Q: The target is a DUF3783 domain-containing protein from Spirochaetales: MGNKEKPAVNGDPVVLLHGFDGDALMAVVRAVKSAAGEAGIDPGSIAFTTTTPTNLEWKIKALIREVRKEHEYFQENEGKQSG

The starting antibody Fv, numbered sequentially along each chain, with H: and L: distinguishing its heavy and light residues from the target's, is: VH: QVQLVQSGAEVKKPGASVKVSCKAFGYNFTGYFIHWVRQAPGQGLEWVGWILIYLDETNYAQKFQGRVTMTRDTSISTAYMELSRLRSDDTAVYYCARTSDFSMDLHIWGQGTMVTVSS VL: DIQMTQSPSSVSASVGDRVTIACRASESILNDLNWYQQRPGKAPQLLIYAASWRASGVPSRFSGSGSGTDFTLTINSLQPEDFATYYCQQAGGSEATFGGGTKLEIK

A: All the structures and binding effects here come from computation, not measurement.

Q: What happens in the first trial, with H:N28D, H:D101Y and L:G92L?

A: The design ranks worse than the start. In CDR-H3, H:Asp101 forms a salt bridge with the target's Lys33. Tyrosine gives that up, keeps the packing on Phe48, and adds contact with Ala47 and a hydrogen bond to His71. H:Asp28 loses a backbone hydrogen bond to Glu70, while L:Leu92 adds packing on Arg30. The lost polar pairings may outweigh the gains, but no swap can be singled out.

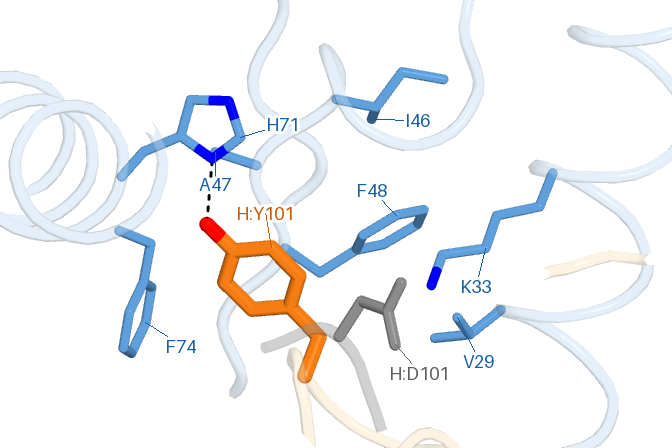
H:D101Y is shown near Lys33, Phe48 and His71, with the old side chain gray, the new one orange and target residues blue. Each close-up shows one of several predicted models, with close polar atoms joined by dashes; the description keeps to bonds found in a majority of the models.

Q: What about H:M104P, H:H107D and L:G93S?

A: Together they are predicted to be harmful. H:Met104 rests against Met26, whereas proline finds no lasting contact. H:Asp107 loses the histidine's packing on Phe74 and puts a negative charge beside Glu78, which probably repels it. In CDR-L3, L:Ser93 lacks the glycine's backbone hydrogen bond to Arg30.

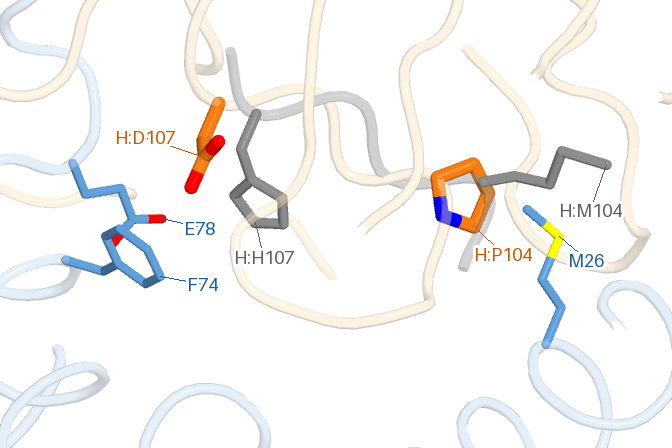
H:H107D and H:M104P appear with the target's Met26, Phe74 and Glu78.

Q: How do H:T30H and L:W53H fare?

A: This variant is expected to be a weaker binder. In CDR-L2, L:Trp53 covers the target from Gly40 through Pro43, but the smaller histidine reaches only Pro43. H:His30 gains packing on Thr52 and Pro53, apparently too little to make up for the broad tryptophan ring.

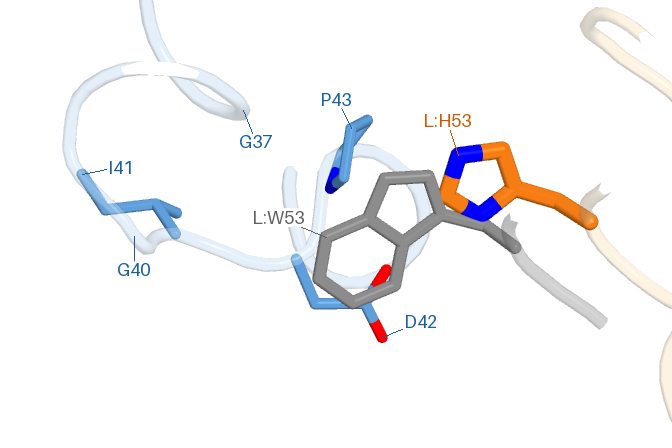
L:W53H is shown beside the target's Gly40, Ile41, Asp42 and Pro43.

Q: And H:D101W with L:G92Q?

A: The pair ranks worse. H:Trp101 lies against Lys33, Pro43, Gly44 and Phe48, but cannot form the aspartate's salt bridge. L:Gln92 keeps the backbone hydrogen bond to Arg30 and adds packing there. Charge pairing may matter more than bulk at H:101, although replacing the flexible L:Gly92 could also carry a cost.

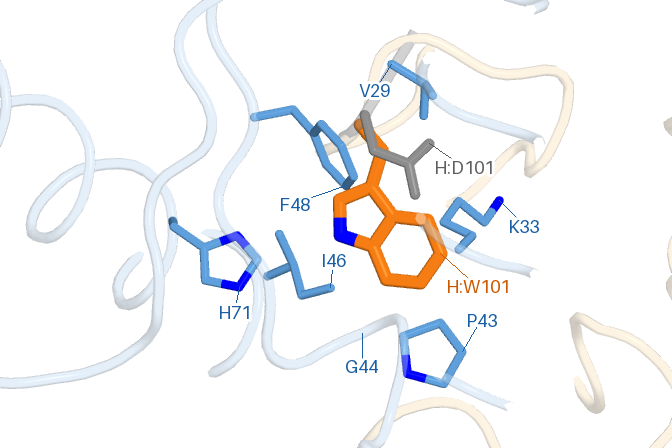
H:D101W is drawn among the target's Lys33, Pro43, Gly44 and Phe48.

Q: What comes of H:N28R, H:L55M and H:M104W?

A: They are predicted to be harmless but no help, so the start remains the best design so far. H:Arg28 trades a backbone hydrogen bond to Glu70 for a salt bridge. H:Met55 only grazes Phe20 and Asp21, like the leucine, and H:Trp104 takes over the contact with Met26. A few hydrogen bonds appear elsewhere while H:Ile108 leaves Phe74, so the changes may cancel.

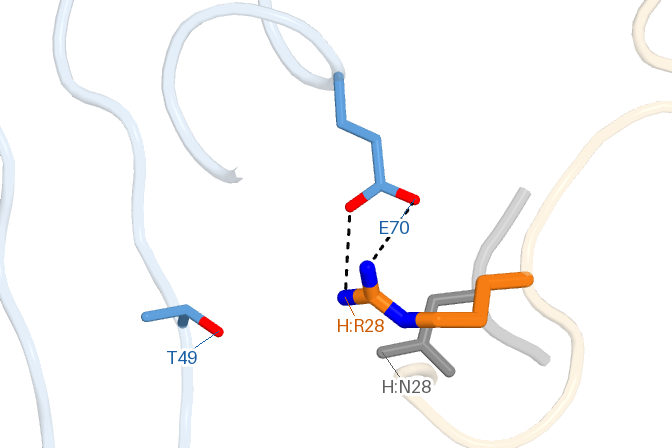
H:N28R appears with the target's Thr49 and Glu70.

Q: What do H:T30I and L:G93S do?

A: The design ranks about the same, and neither swap is kept. Threonine and isoleucine at H:30 both just brush Thr52, so the added hydrophobicity has little to act on. This time L:Ser93 retains the hydrogen bond to Arg30, which uses the backbone and need not depend on the side chain.

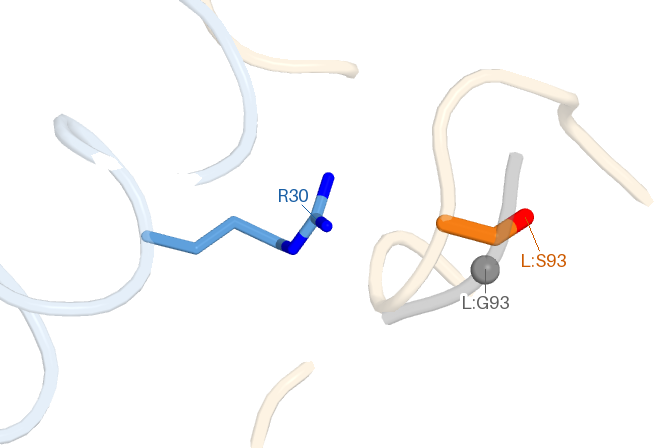
L:G93S is shown next to the target's Arg30.

Q: How does the trial of H:Y54L, H:D101Y and H:I108R turn out?

A: The result is expected to be a weaker binder. H:Leu54 gives up the tyrosine's hydrogen bond to Thr50 and sits against Thr52, while H:Arg108 contacts Gln81 in place of Phe74. H:Tyr101 again exchanges the Lys33 salt bridge for contacts with Ala47 and His71. That recurring loss is a plausible cause, though it is not isolated.

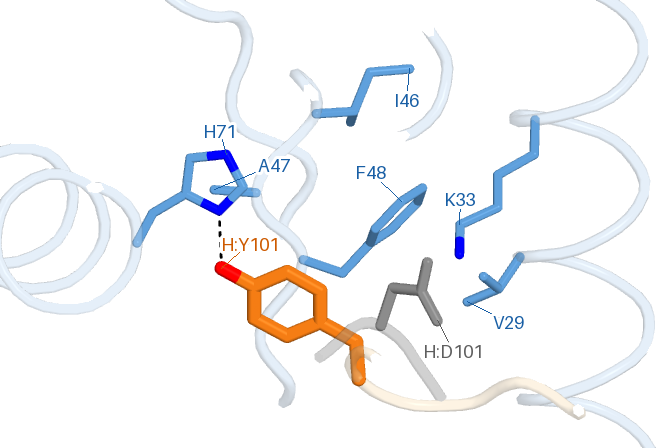
H:D101Y is drawn with the target's Lys33, Ala47, Phe48 and His71.

Q: What about H:F102V with L:G92Q?

A: That combination is predicted to be harmful. H:Phe102 spans Leu25 and Val29 on a target helix and Phe48, Thr49 and Thr50 on a strand. Valine keeps only the helix contacts, suggesting it is too short to bridge the two. L:Gln92 again adds packing on Arg30 and may share responsibility.

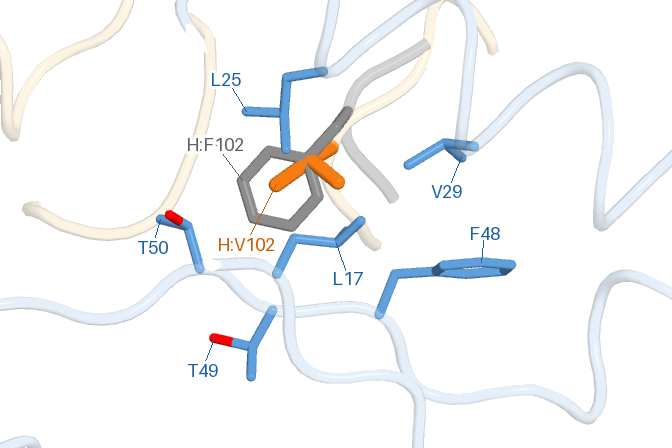
H:F102V appears among the target's Leu25, Val29, Phe48, Thr49 and Thr50.

Q: How do H:E57D and L:D32L fare?

A: They are predicted to be helpful, and both enter the best design so far. In CDR-H2, H:Glu57 sits near two like charges, Asp21 and Asp23. The shorter aspartate is close only to Asp21 and still hydrogen-bonds to the Gly22 backbone. In CDR-L1, L:Leu32 keeps the packing on Arg30 and extends it to Ser34. Reduced repulsion, added packing or both could explain the gain.

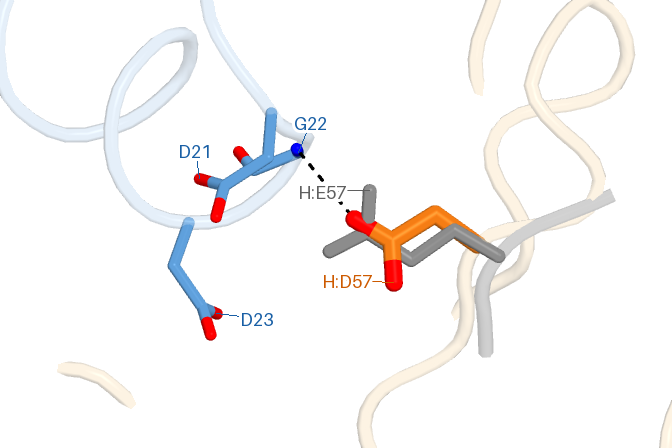
H:E57D is shown beside the target's Asp21, Gly22 and Asp23.

Q: On that background, what happens with H:N28T, H:S100E and H:S103F?

A: The variant ranks about level with the best design so far and is set aside. H:Phe103 gains packing on Met26, Val29, Arg30 and Lys33, but forfeits the serine's hydrogen bond to Lys33. H:Glu100 leans on Phe74 while bringing its charge near Glu78, and H:28 hardly reaches Glu70 either way. The extra packing seems offset by polar costs.

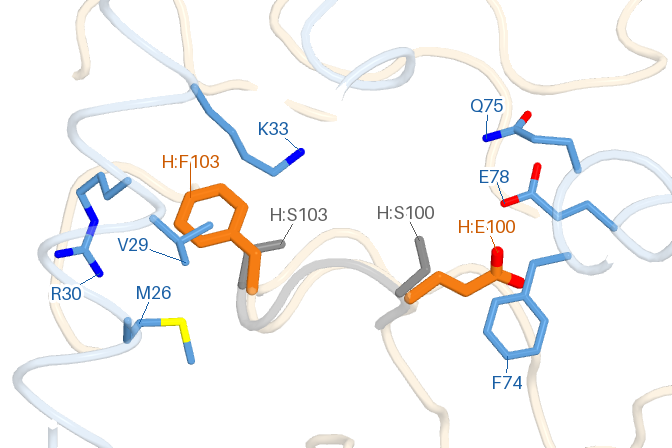
H:S103F and H:S100E appear with the target's Met26, Val29, Arg30, Lys33, Phe74 and Glu78.

Q: And H:F33W with H:D105S?

A: This design is expected to be a far weaker binder. H:Asp105 supplies a second salt bridge to Lys33, and serine makes no stable contact in its place. In CDR-H1, H:Trp33 stays on Met26 but shifts from Gly22 to Leu25. Losing the charge is a likely cause, though the larger ring may also fit poorly against the helix.

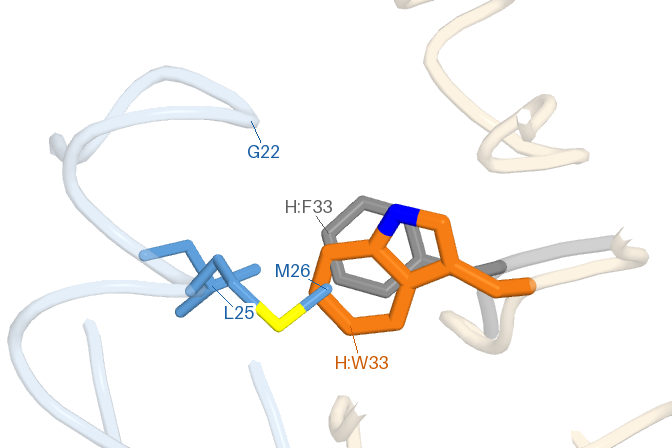
H:F33W is drawn with the target's Gly22, Leu25 and Met26.

Q: What do H:D101I and H:M104L do?

A: They rank far worse. H:Ile101 still touches Phe48 but loses both the packing and the salt bridge with Lys33, whereas H:Leu104 preserves the contact with Met26. This again suggests that the aspartate matters, although the contacts do not explain why the drop is so large.

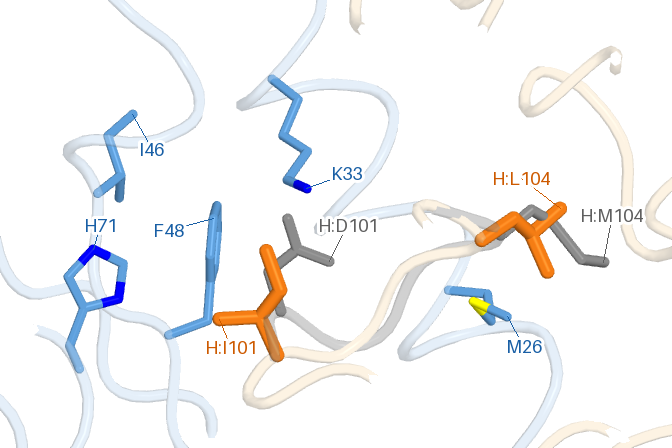
H:D101I and H:M104L are shown near the target's Met26, Lys33 and Phe48.

Q: What comes of L:L32F and L:Y49V?

A: The pair is predicted to be very harmful. L:Tyr49, a framework residue, hydrogen-bonds to Asp42 and the Gly44 backbone while lying against Pro43 and Gly44. Valine has neither the reach nor the hydroxyl, and merely skims Lys33. L:Phe32 contacts the same residues as the leucine, so the missing tyrosine is the likelier explanation.

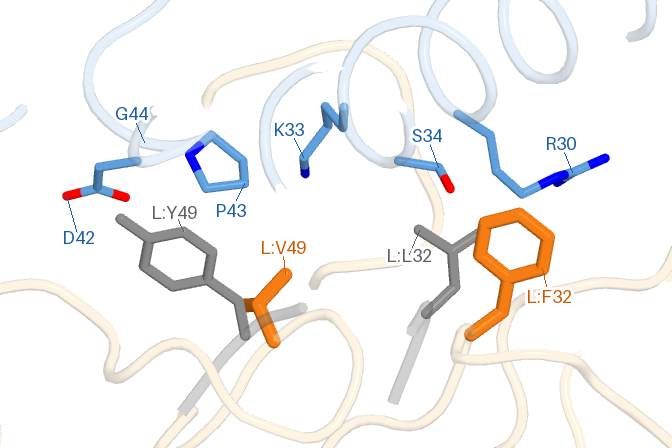
L:L32F and L:Y49V appear with the target's Arg30, Ser34, Asp42, Pro43 and Gly44.

Q: How about L:A55M, L:G93H and L:E95R?

A: This design ranks better and becomes the best design so far. L:Met55 reaches Glu78, where alanine has no lasting contact. L:His93 loses the backbone hydrogen bond to Arg30, and neither residue at L:95 steadily touches the target. The methionine's packing may help, as might the charge reversal acting at a distance, but the contacts leave the cause open.

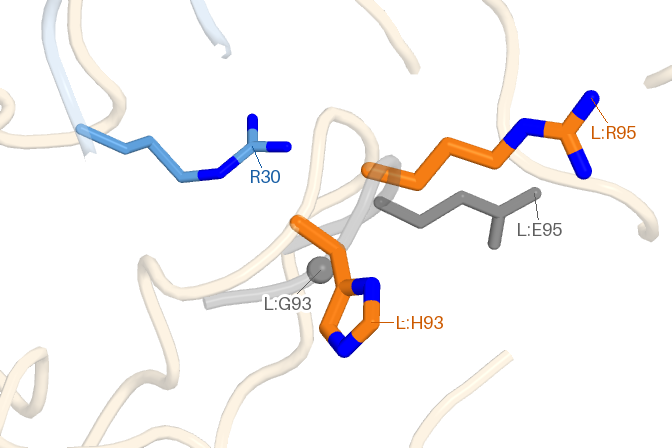
L:G93H and L:E95R are drawn with the target's Arg30.

Q: What happens with H:Y54L and H:F102L?

A: The result is expected to be a stronger binder, and both swaps are kept. H:Leu54 again trades the Thr50 contacts for packing on Thr52. H:Leu102 lets go of Val29 and Thr50 but, unlike valine, still links Leu25 on the helix to Phe48 and Thr49 on the strand. The contacts alone do not explain the gain. It does suggest that the earlier setback involving H:Y54L owes more to the accompanying swaps.

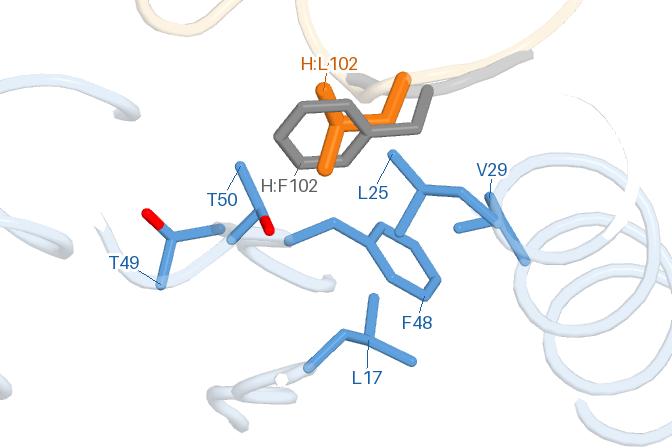
H:F102L is shown among the target's Leu25, Val29, Phe48, Thr49 and Thr50.

Q: Which design is best overall?

A: The one carrying H:Y54L, H:E57D, H:F102L, L:D32L, L:A55M, L:G93H and L:E95R. It ranks far better than the start, and its interface is predicted with confidence.

Its sequence is: VH: QVQLVQSGAEVKKPGASVKVSCKAFGYNFTGYFIHWVRQAPGQGLEWVGWILILLDDTNYAQKFQGRVTMTRDTSISTAYMELSRLRSDDTAVYYCARTSDLSMDLHIWGQGTMVTVSS VL: DIQMTQSPSSVSASVGDRVTIACRASESILNLLNWYQQRPGKAPQLLIYAASWRMSGVPSRFSGSGSGTDFTLTINSLQPEDFATYYCQQAGHSRATFGGGTKLEIK

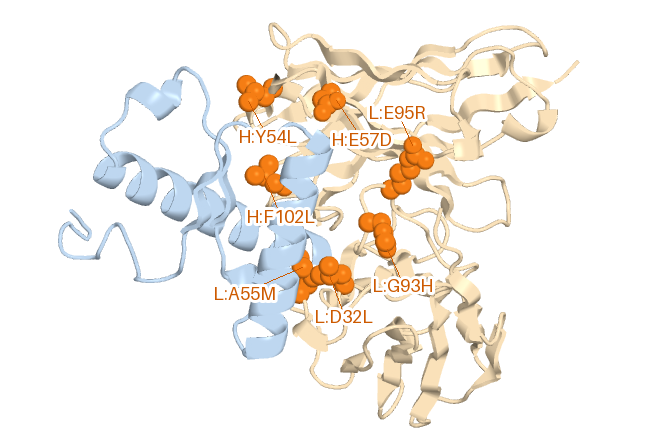
The whole final complex shows the target in pale blue, the binder in pale orange and side chains that differ from the start as orange spheres.

Q: What does this target want from a binder?

A: The predictions favor aspartates at H:101 and H:105, both paired with the target's Lys33. Nearby, they favor hydrophobic side chains: H:Phe33, H:Trp50 and H:Met104 against Met26, and a residue at H:102 long enough to span helix and strand, with leucine sufficient. The stretch from Gly40 to Gly44 suits the large aromatics L:Tyr49 and L:Trp53. The better-ranked combinations also include a short acid at H:57, leucines at H:54 and L:32, and methionine at L:55.

Because the swaps all come in groups, each preference is an inference. The predictions argue against trading the Lys33 salt bridges for packing, shrinking those light-chain aromatics, cutting H:102 down to valine, or giving up packing on Met26 and Phe74 while adding negative charge beside Glu78.